# Side-chain changes in a minibinder against a Sphingopyxis HEPN domain protein

Arginine is the most distinctive residue of this site on a HEPN domain-containing protein from Sphingopyxis. It recurs in helices and loops alike, alongside glutamine, asparagine and some nonpolar side chains. An 86-residue minibinder was mutated against this surface, and each mutant was built from and compared with the current lead, the best design up to that point. All structures and outcomes were computed, and none was tested by experiment.

Target sequence: MATNVKPYPGEQAGPISLRLLADQYRRAAVLLRDNGQRGHPMSWAPFRLTAVQAIELYLTAFLLHRGSSAVEVRRMGHHLGLRAEAAAIAGLQLRKRTHDHLISLSASREYLVTRYCPDGLETASQINRLAATLAEVTHKTAVAGASFPSQSVIDR

Starting binder sequence: SKKYRKTYESESGLEVTMEAEVDGDEVTITVKVNDVEGSFKGTVDRSDRDAVLDAIDEVFDKLNKDKEDVEPDVEVLDEFVNALQQ

Co-folded model of the target and the binder:
């Protein structure tokens, strides 16, 4: 029997590789923000989707770097509020405004609204608020990420 | 005292004017959109980026209670914070 046990998707991803992936989503988010059209909320849905995904990955990378297990982080699902709370316990010092925005993104289920609910986009948080949250999360998790080991990007 | 002023266009197309006046450790921040104005006056550690950003956010919170519904632009925030640190 030559088959081996396949890892679950993303199970082997480490803090460095997840942060690199987050960077790609952030680059895309910047382009998509600039491509939005005033008065047309749906024109920013791609920005919102990519920004939220980048934030989730930055927080995930931070949590893994600080010692959270992949199983623990996977159990959070797409709840940015749970990630923000765990990150705060692990030492991430987001401004209250940014932390509260992450809670509100979970409460409004923005990760579903941006994918499936056009009508919900009219009440989504402002683009500048989301851009500021992404920028702060990027910066503050980047400082923590600078101390990642240079070996084994998949290692815990 | 020193004054700094930046103007940008909001997500909804409104012209937003942000001003700050620095007098020692005391900072006065004013944001105006159309006929609506919000302001902050208080002691702020200008070397602490988070403290400056919190003060700016407080002004926009006051402004948004009057239903202008604007947020600070990220690039303008960086310029404004840098100016206040000088």

In the starting model, the binder's first strand and an adjoining loop met the target's Arg38 and Ile127. Its first helix lay against the target's Arg95 and Arg97, the following loop ran along target residues Gln126 to Arg129, and its second helix reached the target's Arg33, Ala131 and Ala132. All mutations below are in the binder.

## The interhelical loop and its surroundings

The first mutant changed aspartate 73 to serine. Predicted binding strength was far higher than for the starting design, and this became the current lead. Either side chain only grazed the target's Asn128. Binder Glu68 gained a backbone hydrogen bond to the target's Gln126, while binder residues 11, 69 and 71 lost hydrogen bonds, so the contacts did not explain the gain.

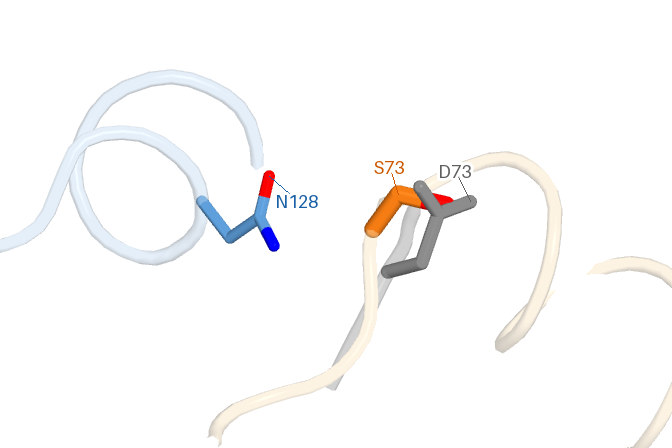
Aspartate 73 to serine beside the target's Asn128, with the old side chain gray, the new one orange and target residues blue. These views use one predicted model apiece and draw its polar contacts as dashes; the description keeps to bonds found in a majority of the models.

The mutant combining glutamate 11 to lysine, leucine 53 to glutamate, glutamate 71 to valine and glutamate 75 to glutamine showed greatly reduced predicted binding. It could not be placed reliably on the target. Binder Glu71 had formed salt bridges with the target's Arg97 and Arg129, and Glu75 with its Arg33. Removing these acids was a plausible cause, though no mutation was isolated.

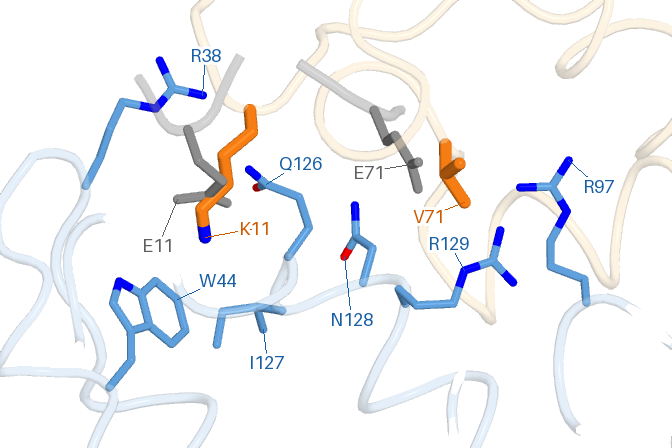
Glutamate 11 to lysine and glutamate 71 to valine, with target residues including Arg38, Arg97 and Arg129.

Together, aspartate 50 to glutamate, aspartate 69 to asparagine, glutamate 75 to lysine and glutamine 86 to alanine sharply weakened predicted affinity. Position 50 kept its contacts, Asn69 added a hydrogen bond to the target's Gln126, and position 86 stayed clear of the interface. The likeliest liability was Lys75, whose reversed charge could not pair with the target's Arg33.

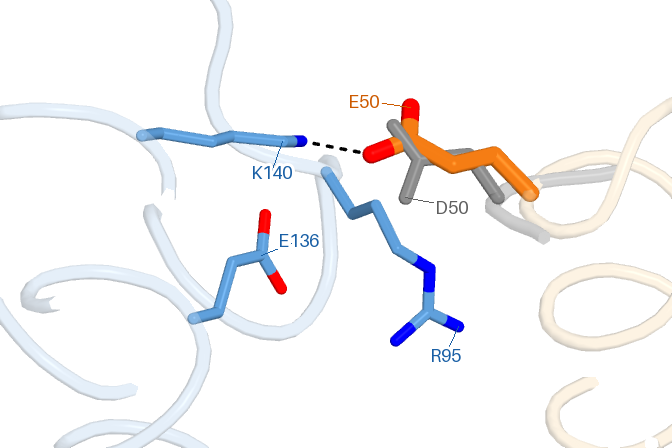
Aspartate 50 to glutamate, with the target's Arg95, Glu136 and Lys140.

With glycine 38 to glutamate, aspartate 54 to glutamate, glutamate 68 to lysine and valine 74 to alanine, computed binding strength fell far below the current lead's. Binder Val74 had rested on the target's Ala131, Ala132 and Ala135, and alanine seemed too short to reach them. Glu54 touched the target's Arg95 without the former salt bridge, and Lys68 lost the backbone bond to its Gln126. Binder position 38 made no lasting contact.

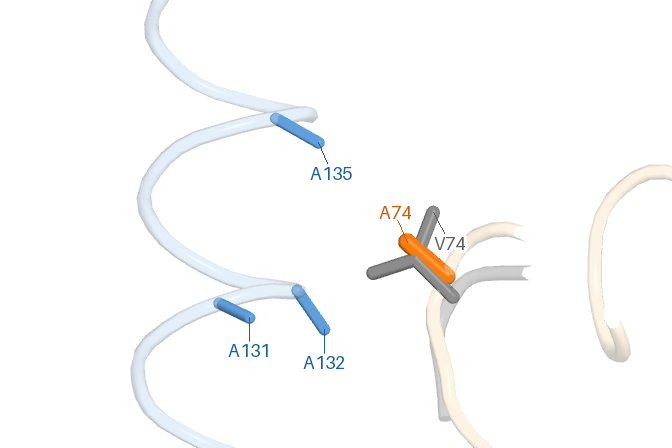
Valine 74 to alanine, with the target's Ala131, Ala132 and Ala135.

The valine 70 to threonine mutant showed essentially unchanged predicted binding and was not carried forward. These similarly shaped side chains only brushed the target's Gln126, so the added hydroxyl apparently had little to engage.

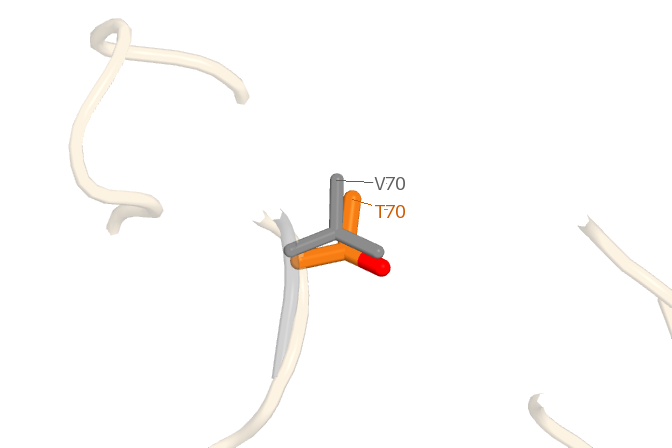
Valine 70 to threonine, with no target residue near enough to be drawn.

## The helices and flanking loops

Combining glutamate 11 to methionine, aspartate 57 to glutamate, aspartate 69 to threonine and glutamate 75 to arginine weakened predicted affinity. Met11 exchanged a backbone bond to the target's Arg38 for packing on its Trp44. Glu57 kept its salt bridges but lost a backbone bond to the target's Arg97, and Thr69 packed as before. Arg75 gave up the target's Arg33, and binder Glu71 lost its pairing with the target's Arg129. Weaker charge pairing may have contributed.

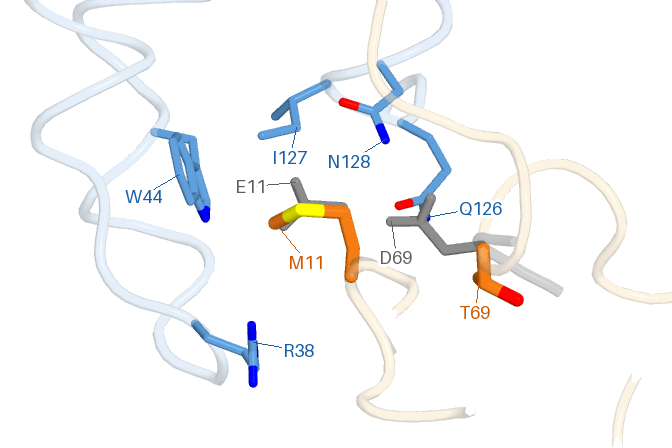
Glutamate 11 to methionine and aspartate 69 to threonine, with target residues including Arg38, Trp44 and Gln126.

For aspartate 54 to glutamate, asparagine 64 to aspartate, aspartate 69 to lysine and valine 74 to proline, modelled binding strength was far higher. This mutant became the current lead, retaining Ser73. Asp64 formed a salt bridge with the target's Arg97, while binder Asp57 lost its own. Lys69 hydrogen-bonded to the backbone of the target's Ala124, despite lying near its like-charged Arg48.

Pro74 packed on the target's Ala131 and Ile154, and its ring may have steadied the start of the second helix. Glu54 again lacked the salt bridge to the target's Arg95. Binder residues 70 and 71 gained backbone bonds to the target's Gln126, and Glu11 bonded to the backbone of its Ile127. No single mutation could be credited.

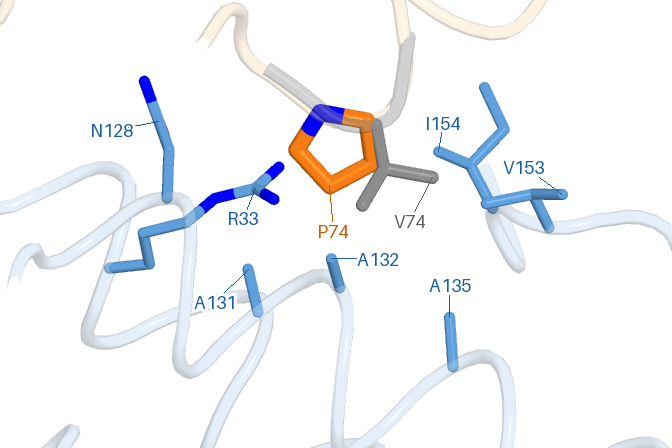
Valine 74 to proline, with target residues including Ala131, Ala132 and Ile154.

The mutant with glutamate 11 to aspartate, glutamate 54 to aspartate, lysine 69 to aspartate and glutamate 75 to lysine showed much poorer predicted binding. The shorter Asp11 no longer reached the target's Ile127, Asp69 lost steady contact, and Lys75 left the target's Arg33 and Ile154. Asp54 restored the salt bridge to the target's Arg95, evidently without making up the difference.

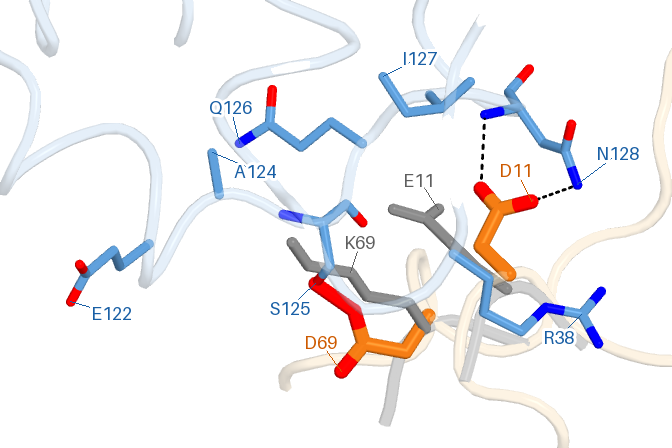
Glutamate 11 to aspartate and lysine 69 to aspartate, with target residues including Arg38, Ala124 and Ile127.

Introducing glycine 13 to aspartate, arginine 49 to glutamine, glutamate 54 to glutamine and glutamate 71 to threonine greatly weakened predicted affinity. Asp13 gained a salt bridge to the target's Arg38, Gln49 skimmed its C-terminal segment, and Gln54 still packed on its Arg95. Thr71 kept the backbone bonds but could not form salt bridges with the target's Arg97 and Arg129, probably the costliest change.

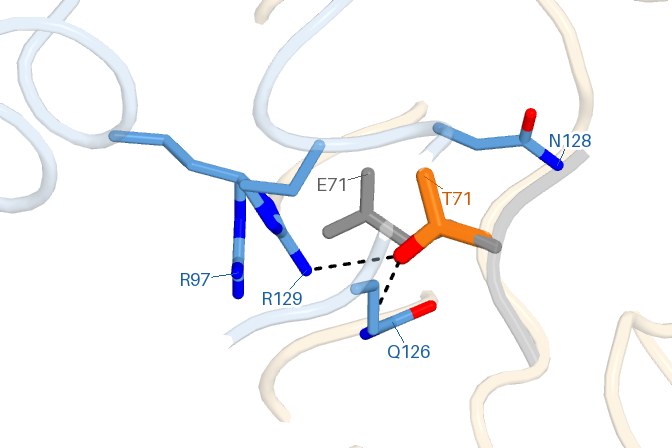
Glutamate 71 to threonine, with the target's Arg97, Gln126, Asn128 and Arg129.

With lysine 69 to serine, glutamate 71 to aspartate, proline 72 to glutamate and glutamate 75 to glutamine, predicted binding strength was far lower. No dependable binding arrangement emerged. Keeping an acid at binder position 71 was therefore not enough in this combination, which also shortened that side chain and removed the partners of the target's Ala124 and Arg33.

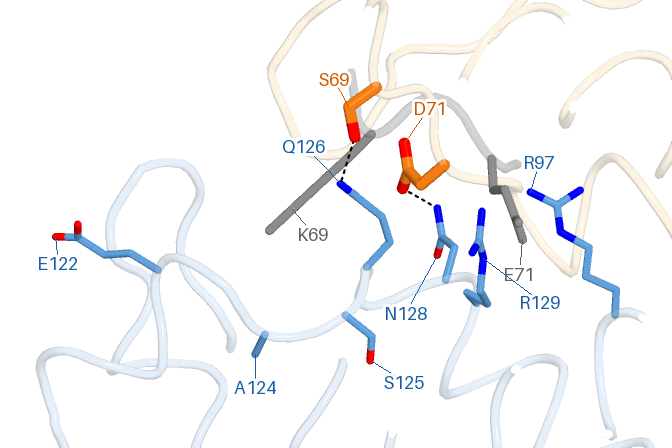
Glutamate 71 to aspartate and lysine 69 to serine, with target residues including Arg97, Ala124 and Arg129.

## The helical faces

The leucine 53 to alanine mutant showed about the same predicted binding, and the current lead was retained. Alanine still packed on the target's Arg95, suggesting that leucine's extra bulk added little.

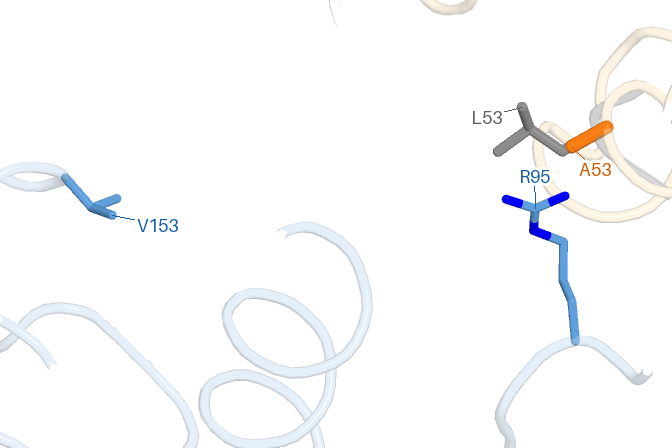
Leucine 53 to alanine, with the target's Arg95 and Val153.

Aspartate 57 to asparagine severely weakened predicted affinity. The amide still lay against the target's Arg97, but the salt bridge to its Arg95 vanished, as did that between binder Asp64 and the target's Arg97. Because aspartate and asparagine are nearly the same size, the result pointed to a need for negative charge here.

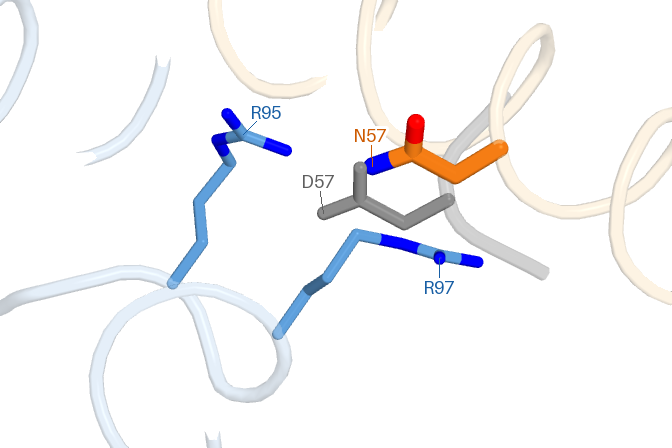
Aspartate 57 to asparagine, with the target's Arg95 and Arg97.

For proline 74 to glutamate, computed binding strength was lower than for the current lead. Proline had packed on the target's Ala131 and Ile154, whereas glutamate only skirted its Ala131, Ala132 and Ala135. This nonpolar patch seemed to favor a compact hydrocarbon side chain large enough to reach it.

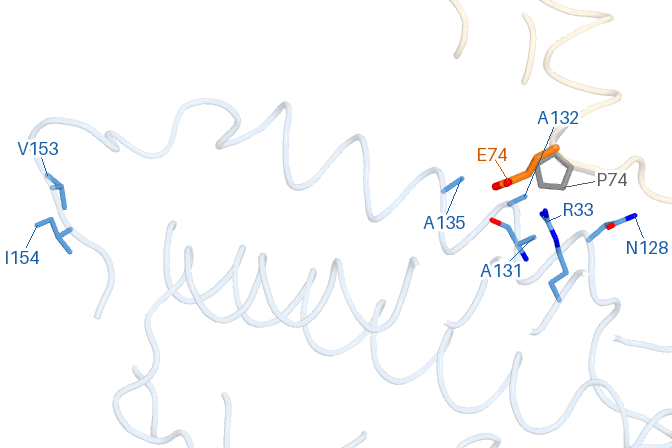
Proline 74 to glutamate, with target residues including Ala131, Ala135 and Ile154.

## The loops facing the target's arginines

The mutant carrying leucine 53 to phenylalanine, glutamate 71 to arginine, glutamate 75 to tyrosine and aspartate 78 to threonine showed greatly reduced predicted binding. Its placement on the target was uncertain. Binder Asp78 had been peripheral, but the acids at 71 and 75 had paired with target arginines, which Arg71 would be expected to repel.

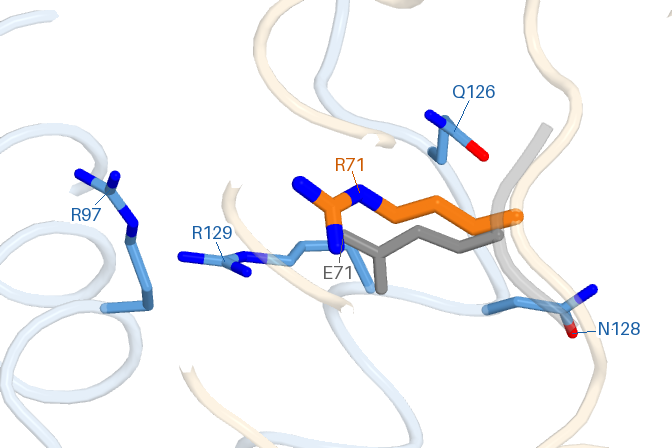
Glutamate 71 to arginine, with the target's Arg97, Gln126, Asn128 and Arg129.

On its own, glutamate 71 to tryptophan sharply weakened predicted affinity. Tryptophan packed on the target's Arg97, Asn128 and Arg129 and preserved the backbone bonds to its Gln126 and Asn128. Aromatic packing apparently could not replace the salt bridges.

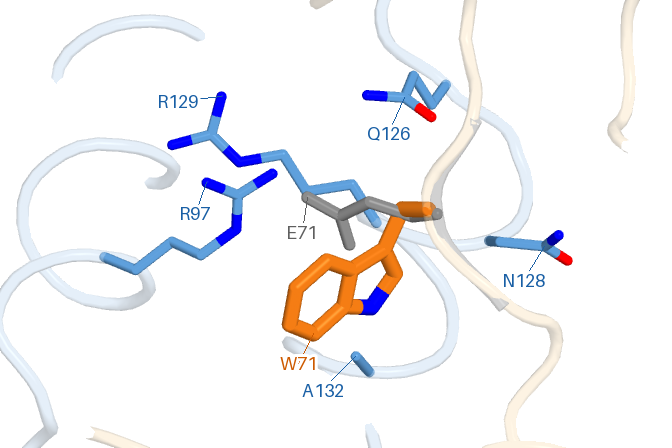
Glutamate 71 to tryptophan, with target residues including Arg97, Asn128 and Arg129.

For glutamate 9 to arginine, glutamate 11 to aspartate, aspartate 64 to asparagine and aspartate 78 to asparagine, modelled binding strength was far lower. Arg9 and Asn64 lost the salt bridges to the target's Arg38 and Arg97, respectively. Asp11 lost its hydrogen bonds to the target's Arg38 and Ile127, while position 78 remained marginal. The individual costs could not be separated.

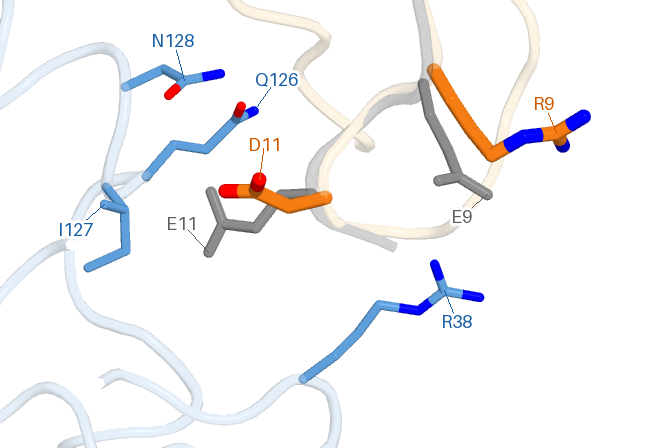
Glutamate 11 to aspartate and glutamate 9 to arginine, with the target's Arg38, Gln126, Ile127 and Asn128.

The glutamate 11 to arginine mutant showed much weaker predicted binding. Arginine hydrogen-bonded to the target's Asn128 but lost the bond to its Ile127 backbone and approached its Arg33. The binder shifted, separating Asp64 from the target's Arg97 and Lys69 from its Ala124. Repulsion near the target's Arg33 may have driven the movement.

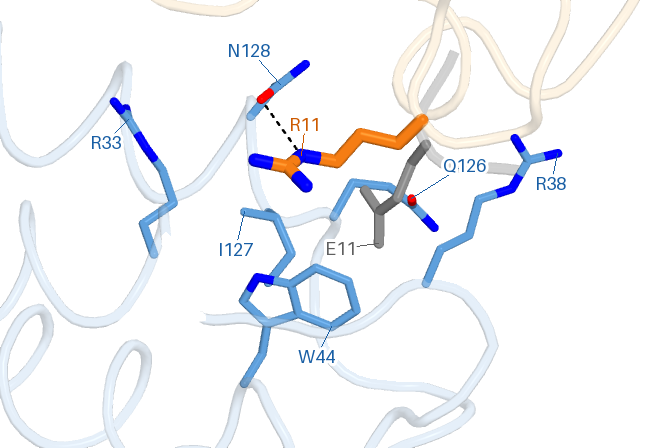
Glutamate 11 to arginine, with target residues including Arg33, Arg38, Ile127 and Asn128.

Glutamate 71 to lysine greatly weakened predicted affinity. This single charge reversal left no credible model of the complex, consistent with repulsion from the target's Arg97 and Arg129, which the glutamate had bridged.

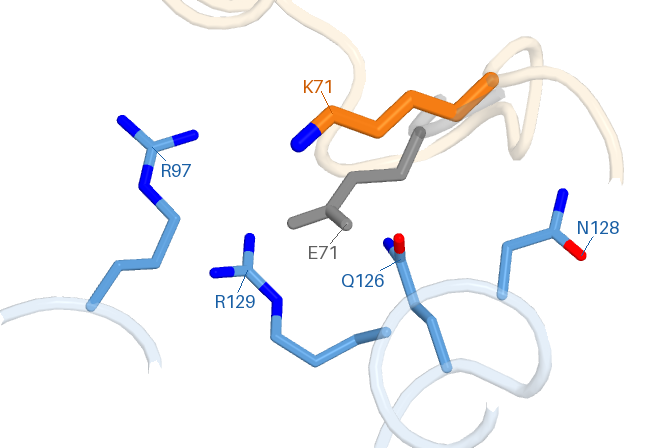
Glutamate 71 to lysine, with the target's Arg97, Gln126, Asn128 and Arg129.

## The assembled interface

The best design overall carried aspartate 54 to glutamate, asparagine 64 to aspartate, aspartate 69 to lysine, aspartate 73 to serine and valine 74 to proline. Its interface was modelled with confidence, and its predicted binding far exceeded that of the starting design.

Final binder sequence: SKKYRKTYESESGLEVTMEAEVDGDEVTITVKVNDVEGSFKGTVDRSDRDAVLEAIDEVFDKLDKDKEKVEPSPEVLDEFVNALQQ

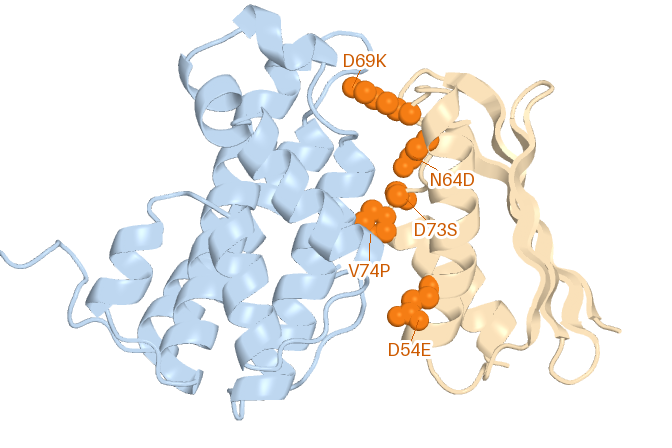
The whole final complex, with the target pale blue, the binder pale orange and side chains that differ from the start as orange spheres.

The predictions favored binder acids placed against the target's arginines. Single mutations gave the firmest support for Glu71 between the target's Arg97 and Arg129, Asp57 against its Arg95, and Glu11 at its Ile127 backbone. Binder Glu9, Asp64 and Glu75 paired with the target's Arg38, Arg97 and Arg33, respectively, but were changed only in combinations. Binder Asp61 also met the target's Arg97, and Asp50 its Lys140.

Elsewhere, the models favored serine over aspartate at binder position 73 and a compact nonpolar residue such as proline at 74. The best design also used Lys69 to reach the target's Ala124, and loop backbone bonds to the target's Gln126 and Asn128. Binder positions 53 and 70 tolerated alanine and threonine, respectively. The changes to avoid, by these predictions, were loss of the negative charge at 57, 71 or probably 75, positive charge at 11 or 71, and an acid on the nonpolar patch beneath 74.